Antibody Fv design against a DUF4258 domain-containing protein from Chloroflexota

Target sequence: MSLRDIQERIQTNNYCLTRHALEECRARQIRLQDVKDAVSNGKVIETHVDDWGFDCFLVAGERFKGDVIHVACKIVEDVLQINMVYYPHPHLWEIDRKRKKR

Starting design, numbered sequentially along each chain: VH: QVQLVESGPEMRKPGESLKISCKTSGYFGFFFSFAWVRQLPGKGLQWMGIIYRVDGETRYHPSVQGHVTMSTDSSLTTAYLQWSSLKASDTGIYYCARNSSLDRERSLFRSWGQGTLVTVSS VL: DIQLTQSPDSLAVSLGERATINCKSSQSLFDSIYNKNLLAWYQHKSGQPPKLLFFWASKRESGVSDRFSGSGSGTDFTLTIDNLQAEDVALYYCQHFLSLPANFGQGTKLEIK

This is the structural model for those sequences.
Amino acid sequence: MSLRDIQERIQTNNYCLTRHALEECRARQIRLQDVKDAVSNGKVIETHVDDWGFDCFLVAGERFKGDVIHVACKIVEDVLQINMVYYPHPHLWEIDRKRKKR
Amino acid sequence: QVQLVESGPEMRKPGESLKISCKTSGYFGFFFSFAWVRQLPGKGLQWMGIIYRVDGETRYHPSVQGHVTMSTDSSLTTAYLQWSSLKASDTGIYYCARNSSLDRERSLFRSWGQGTLVTVSS
Amino acid sequence: DIQLTQSPDSLAVSLGERATINCKSSQSLFDSIYNKNLLAWYQHKSGQPPKLLFFWASKRESGVSDRFSGSGSGTDFTLTIDNLQAEDVALYYCQHFLSLPANFGQGTKLEIK
Repeated sequence: MSLRDIQERIQTNNYCLTRHALEECRARQIRLQDVKDAVSNGKVIETHVDDWGFDCFLVAGERFKGDVIHVACKIVEDVLQINMVYYPHPHLWEIDRKRKKR
Repeated sequence: QVQLVESGPEMRKPGESLKISCKTSGYFGFFFSFAWVRQLPGKGLQWMGIIYRVDGETRYHPSVQGHVTMSTDSSLTTAYLQWSSLKASDTGIYYCARNSSLDRERSLFRSWGQGTLVTVSS
Repeated sequence: DIQLTQSPDSLAVSLGERATINCKSSQSLFDSIYNKNLLAWYQHKSGQPPKLLFFWASKRESGVSDRFSGSGSGTDFTLTIDNLQAEDVALYYCQHFLSLPANFGQGTKLEIK
């Protein structure tokens, strides 16, 4: 599963936002189109398989130049489920990158 | 490979404070949560609550709300369970567990710490 | 809050026989988004942490013997242990993961008769 597969589901309207993701968007004044734009111009910065066996993705993208958001999502029954939308915390992803290790 | 290592056994008197820890090793995803599950003497397993790594949000079982505090360290690799004032009824075994589902309300436990025995007696 | 009630509270079963443990939920555990029943089973042996046996009611966790099986849907679930072995002596718990608090059943103690 690749970024193209995620973007295709956005383009074909084969996605949903969880209640938590919608609440995060509302709280941060992030519009649905902003999420779609960030996924369309973004990149997958992390992948893993969750405890339930679903492929999970962390997408970093811009709503507009210089305004980076993270979109956490997974594929459930061929539908892209958007679970979290947030502004990156200072160094959180840097901590994860160090722990991911090669 | 992810391991959860809890702090060692503790003995305390009622009214004393205590902070026990659960340290992770290895990589286990960008979104995970720490849950605490206890077993009191003669009782079954009880889900106590969960703390989400990404934002520090906590959810407590009503029976421990206001009695315990969950937190993490700044590196987000160690979870803590803390009492400001222990009761004798807190005696039991405390397990930390990990959940890596992005669904914040769906808490399944594949990985567990070895358990911390907490004894509270006069 | 969703409550889980296990039956029996304890049972003794002869080696090589079948043990059956039931779990009843106060409400349906079916989740239409995942198309699954969000129930898990755990084995808890003295001196060890709990061990996940099944999730989605019937999905066996890696490394769990095929003598174990999980079944059921909605509000009624069953853990079955065939050809009981001495190492199966433990406490067994069902647990839902549909919502918070993610409550466990009260537990079932399994002994050799």

All structures and binding outcomes here are computed predictions, not measurements.

1. Would heavy R to E at position 98, L to K at 102 and R to Y at 106 be worth keeping? No, predicted binding declines sharply, and no reliable pose emerges. In the starting design, heavy R98 forms a salt bridge with target D51, heavy L102 rests on target C56, A72, C73, K74 and N83, and heavy R106 lies against target W52. An acid facing D51 or a charge on that partly nonpolar patch could each be costly.

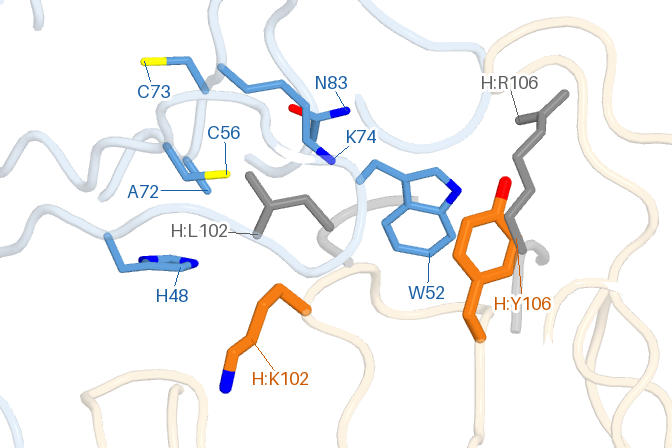
Heavy L to K at 102 and R to Y at 106 near target W52, C56 and K74, with old side chains gray, new ones orange and target residues blue. These views use one predicted model apiece and draw its polar contacts as dashes; some don't hold up in repeat predictions, and the text doesn't count them.

2. Are heavy R to G at position 98, L to Y at 102 and L to Y at 108 an upgrade over the starting design? No, they are a predicted downgrade. Heavy G98 gives up the salt bridge to target D51, although heavy Y108 hydrogen-bonds to that residue's backbone. Heavy Y102 leaves target C73, K74 and N83 for E46, H48, F57 and L58, and the pose shifts. The ring may be too large for the site leucine occupies.

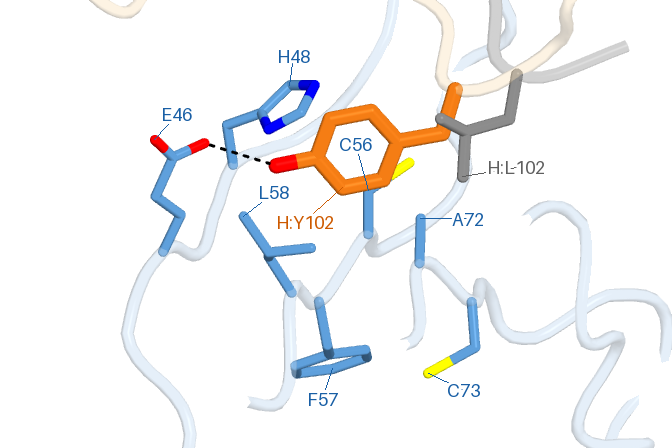
Heavy L to Y at 102, with target E46, H48, C56, F57 and L58.

3. With heavy V to D at position 54, heavy L to I at 102 and light I to A at 33, is the binder stronger or weaker? Stronger, by prediction, and this becomes the current lead. Heavy I102 covers the same patch as leucine, heavy D54 only grazes target M84 where valine packed, and light 33 stays marginal. Heavy G26 and Y27 lose contacts, but heavy S101 gains a hydrogen bond to target K74, light Y34 bonds to target Q81, and light N35 meets target E77. Better seating of these loops may explain the gain, though no single substitution can be credited.

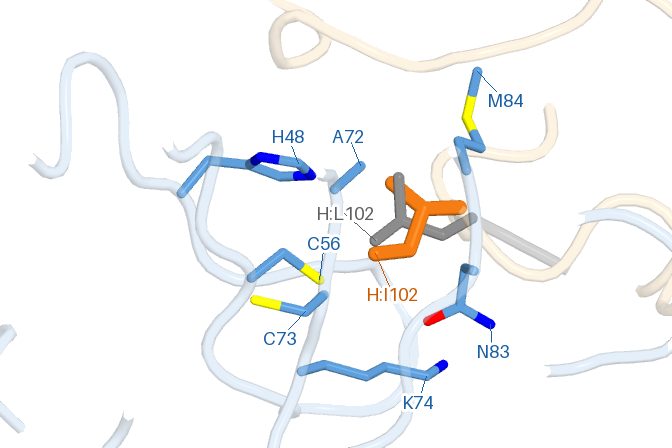
Heavy L to I at 102, with target C56, A72, C73, K74 and N83.

4. If the current lead acquires heavy R to S at position 98, heavy R to L at 104 and light W to L at 56, which way does binding move? Steeply downward, the prediction says. Heavy S98 loses the salt bridge to target D51, heavy L104 touches target H20 without arginine's hydrogen bond, and light L56 keeps target W52 but loses F54. The pose shifts, plausibly because several anchors weaken together.

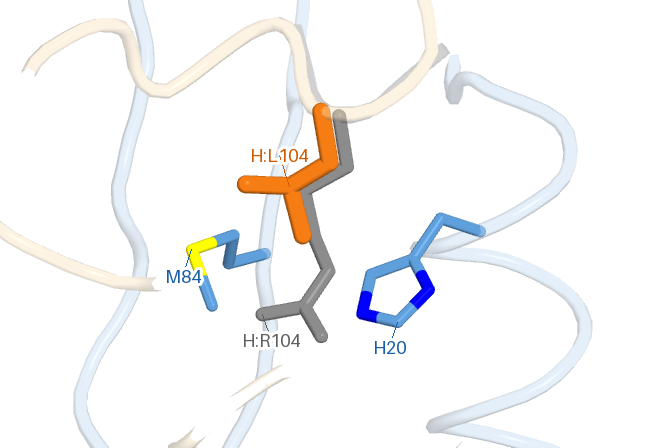
Heavy R to L at 104, with target H20 and M84.

5. Could heavy F to S at position 31, heavy R to K at 98 and light Y to L at 34 boost affinity? No, they are expected to reduce it greatly. Heavy K98 preserves the salt bridge to target D51, so suspicion falls more on the lost rings. Heavy S31 trades packing on target L58, A72, M84 and Y86 for a hydrogen bond to H48. Light L34 keeps only target F54 and V76, dropping W52 and the hydrogen bonds to K74 and Q81. The pose also moves.

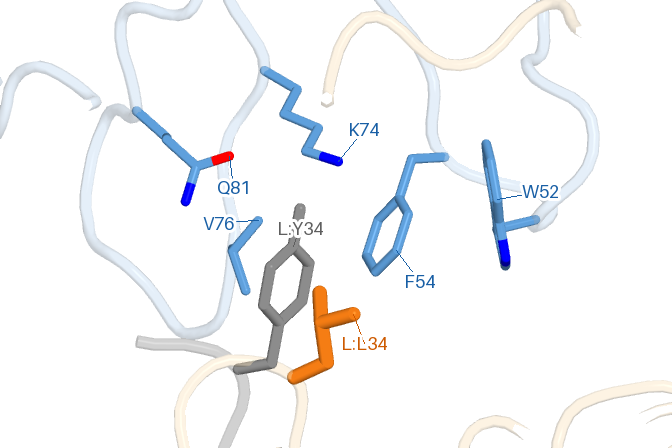
Light Y to L at 34, with target W52, F54, K74, V76 and Q81.

6. Would heavy Y to L at position 27, heavy D to L at 103 and light W to Y at 56 be worth adopting? No, predicted binding falls heavily, with no dependable pose. In the current lead, heavy Y27 brushes target T47 and H48, while light W56 packs on target W52 and F54. Heavy D103 sits at the edge of target K74, Q81 and N83, polar surroundings that probably suit leucine poorly.

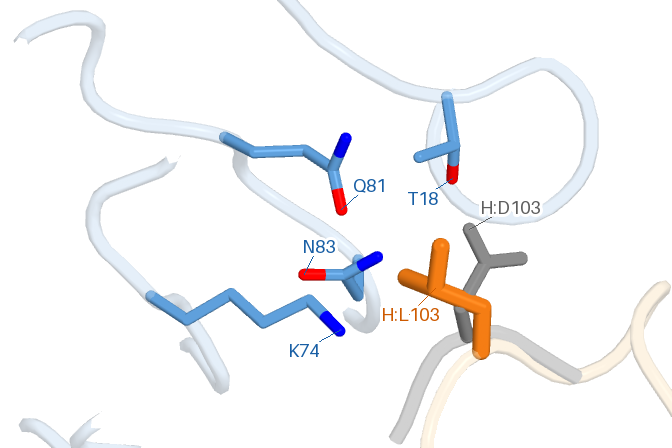
Heavy D to L at 103, overlaid on the current lead's pose, with target K74, Q81 and N83.

7. Is light Y to I at position 34 an upgrade over the current lead? No, it is a large predicted downgrade. Isoleucine still packs on target W52, F54 and V76, but has no hydroxyl to bond with K74 and Q81. Farther off, heavy F31 slips from target L58, A72 and M84. This lone substitution suggests that nonpolar packing is not enough here, and that tyrosine's reach and polar tip matter.

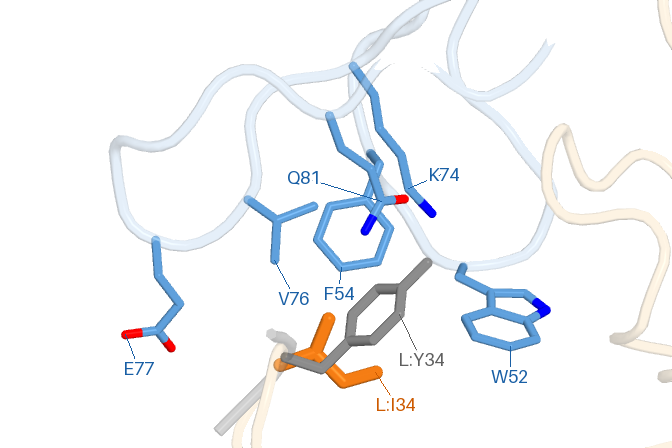
Light Y to I at 34, with target W52, F54, K74, V76 and Q81.

8. Does heavy I to N at position 102 make a stronger or weaker binder? Much weaker, as modelled. Asparagine hydrogen-bonds to target K74 and N83 but abandons C56, A72 and C73, and heavy S101 loses its own bond to target K74. The new polar contacts apparently cannot repay the loss of nonpolar packing.

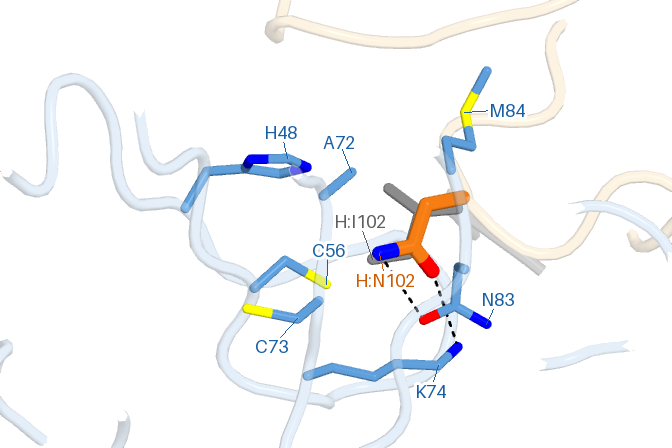
Heavy I to N at 102, with target C56, A72, C73, K74 and N83.

9. Suppose the current lead takes heavy D to N at position 103: where does binding go? Far downward in the prediction, and the pose becomes uncertain. The aspartate only skims target K74, Q81 and N83, so direct contacts explain little. Asparagine has nearly the same shape without the charge, which suggests that attraction to target K74, a salt-bridge partner in the starting design, still counts.

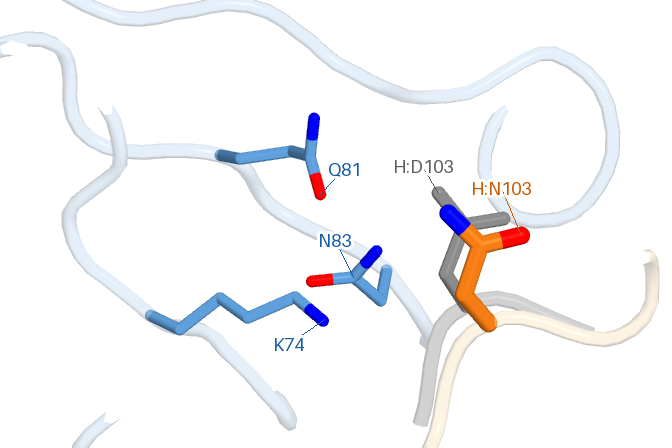
Heavy D to N at 103, with target K74, Q81 and N83.

10. Could heavy D to Q at position 103 raise affinity? No, computed binding drops greatly, again without a trustworthy pose. A longer amide does not stand in for the acid beside target K74. Leucine, asparagine and glutamine all remove the negative charge, making that the simplest shared explanation, though aspartate may also help shape the loop.

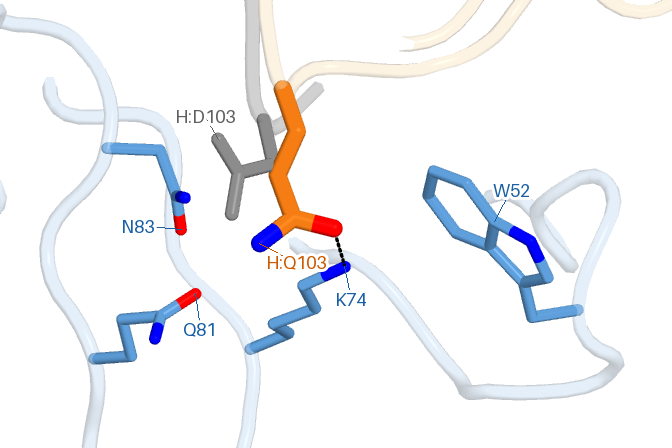
Heavy D to Q at 103, with target W52, K74, Q81 and N83.

11. Would heavy R to F at position 106, heavy L to I at 108 and light S to E at 99 be worth keeping? Yes, predicted binding improves, and all three enter the current lead. Heavy I108 packs on target W52 as leucine did, heavy F106 touches it more lightly than arginine did, and light 99 remains out of steady contact. Heavy N99 and R110 now pack on target W52, with N99 also hydrogen-bonding to it. A better enclosure of that ring may outweigh the lost hydrogen bonds from heavy S101 and R104 and light Y34's departure from it. The substitutions' separate shares are unknown.

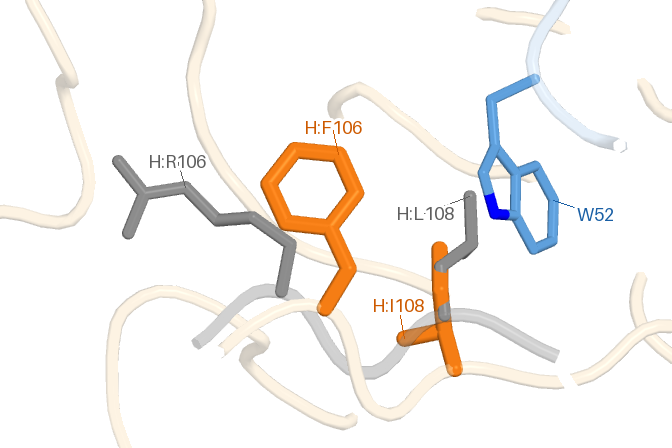
Heavy L to I at 108 and R to F at 106, with target W52.

12. Do heavy F to L at position 30, S to Q at 100 and R to F at 110 upgrade the current lead? No, the model gives a downgrade. Heavy F30 lies across target E46, T47, H48, C56, F57 and L58, whereas leucine leaves that surface for W93 and R99. Heavy Q100 keeps backbone bonding to target D51 and adds a bond to the V49 backbone. Heavy F110 packs on target D51 and W52 but loses arginine's hydrogen bond to the D51 backbone. The vacated surface is a plausible main cost.

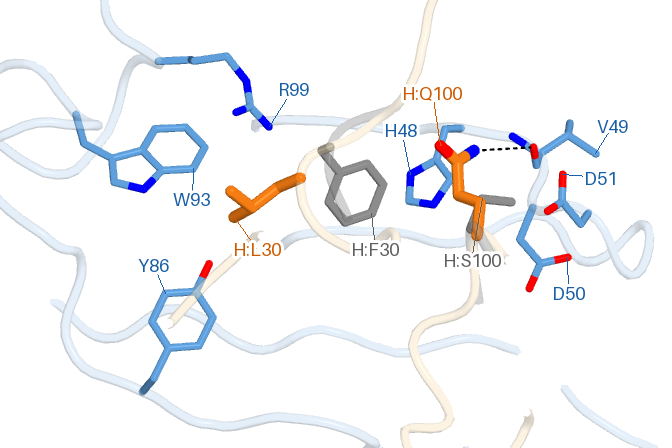
Heavy F to L at 30 and S to Q at 100, with target H48, V49, D51, W93 and R99.

13. Given heavy S to G at position 101, light Y to L at 34 and light N to Y at 35, is the result stronger or weaker? Far weaker, by prediction. Light L34 retains only target V76, losing F54 and the hydrogen bonds to K74 and Q81. Light Y35 lets go of target E77, while heavy 101 is peripheral either way. Heavy D103 gains a salt bridge to target K74, apparently too little compensation. The result agrees with round 7 on the value of light Y34.

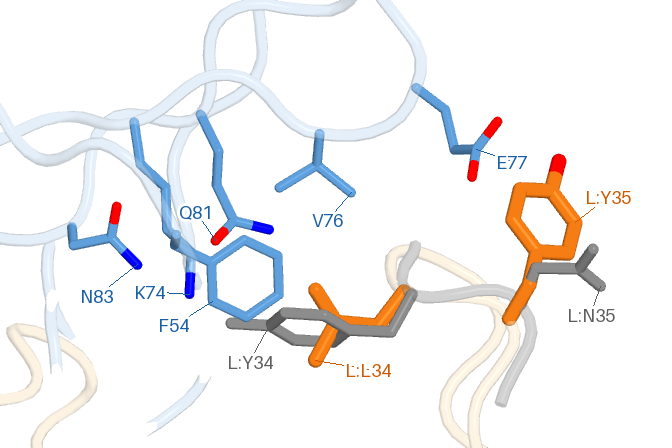
Light Y to L at 34 and N to Y at 35, with target F54, K74, V76, E77 and Q81.

14. If heavy F to L at position 28, F to H at 30 and R to L at 104 join the current lead, which way does binding go? Sharply downward in the model, which settles on no clear pose. Heavy F28 has no lasting contact to lose, but heavy R104 rests on target H20 and heavy F30 covers the surface around target C56, F57 and L58. Histidine may be too polar for that job, though the three effects cannot be separated.

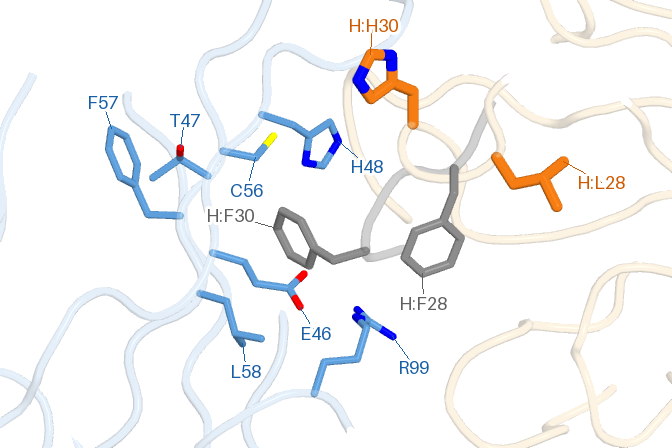
Heavy F to H at 30 and F to L at 28, overlaid on the current lead's pose, with target H48, C56, F57 and L58.

15. Could heavy E to K at position 105 boost affinity? Yes, it is predicted to, and it joins the current lead. Neither side chain holds a steady target contact here, although the glutamate paired with target R19 in the starting design. The visible change is that neighbouring heavy F106 now packs on target W52. The benefit seems indirect, perhaps through loop shape or overall charge.

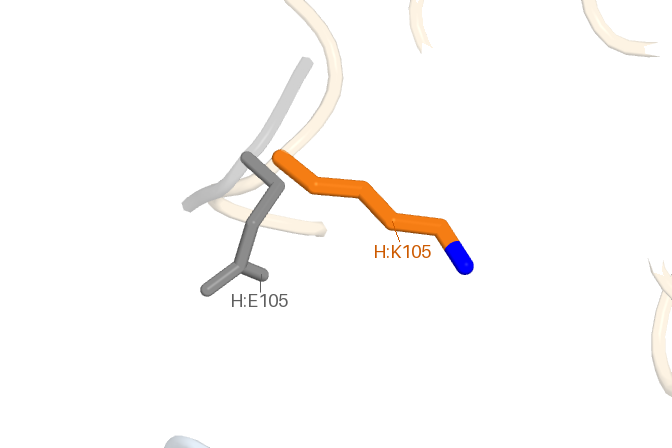
Heavy E to K at 105, with no target residue near enough to be drawn.

16. Would heavy G to P at position 29, S to G at 101 and F to V at 106 be worth adopting? No, predicted binding declines steeply. Heavy P29 packs on target H48, which glycine only grazed, heavy G101 stays marginal, and heavy V106 still meets target W52. However, heavy N99 loses its hold on target W52 and heavy F30 leaves target E46, while other contacts form. The substituted residues' own contacts do not explain the drop; proline and glycine may disturb the loop backbones.

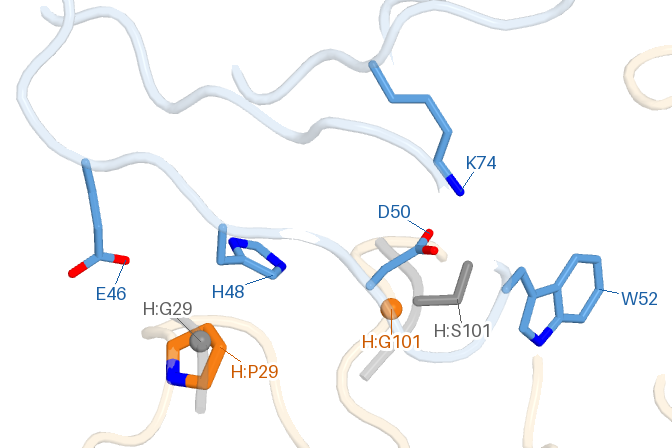
Heavy G to P at 29 and S to G at 101, with target E46, H48, D50 and W52.

The best design is the lead from round 15, with a confidently modelled interface and far better predicted binding than the start. It carries heavy D54, I102, K105, F106 and I108, and light A33 and E99.

Final sequence: VH: QVQLVESGPEMRKPGESLKISCKTSGYFGFFFSFAWVRQLPGKGLQWMGIIYRDDGETRYHPSVQGHVTMSTDSSLTTAYLQWSSLKASDTGIYYCARNSSIDRKFSIFRSWGQGTLVTVSS VL: DIQLTQSPDSLAVSLGERATINCKSSQSLFDSAYNKNLLAWYQHKSGQPPKLLFFWASKRESGVSDRFSGSGSGTDFTLTIDNLQAEDVALYYCQHFLELPANFGQGTKLEIK

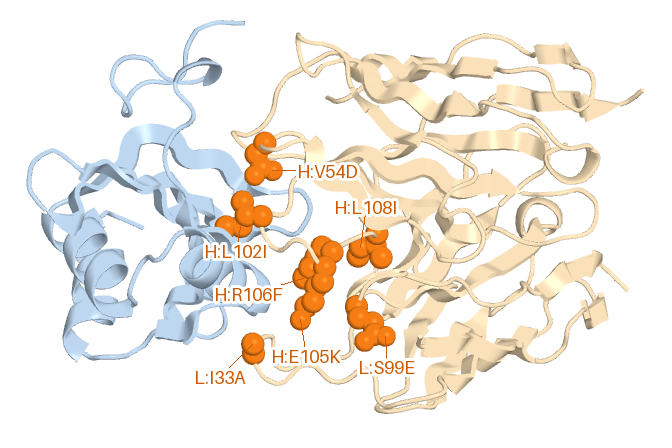
The whole final complex, with the target pale blue, the binder pale orange and side chains that differ from the start as orange spheres.

What does this target want from a binder? The predictions favor a branched nonpolar side chain at heavy 102, against target C56, A72 and C73; tyrosine at light 34, packing on target F54 and V76 while bonding to K74 and Q81; and aspartate at heavy 103, near target K74. Single substitutions support each of these, and also lysine over glutamate at heavy 105.

With less direct evidence, they favor phenylalanines at heavy 30 and 31, over the target surface from H48 to L58 and M84, and an enclosure of target W52 by heavy N99, F106, I108 and R110 and light L52 and F55. Heavy S100 and R110 supply hydrogen bonds to target D51, heavy R104 bonds to target H20, and light W56 covers target F54. Heavy R98 is prudent to keep, although it is never changed alone and its salt bridge is absent from the final interface.

They argue against a polar residue at heavy 102, a neutral one at heavy 103 and an aliphatic one at light 34. More tentatively, they discourage a charge or large ring at heavy 102 and giving up the phenyl rings at heavy 30 and 31.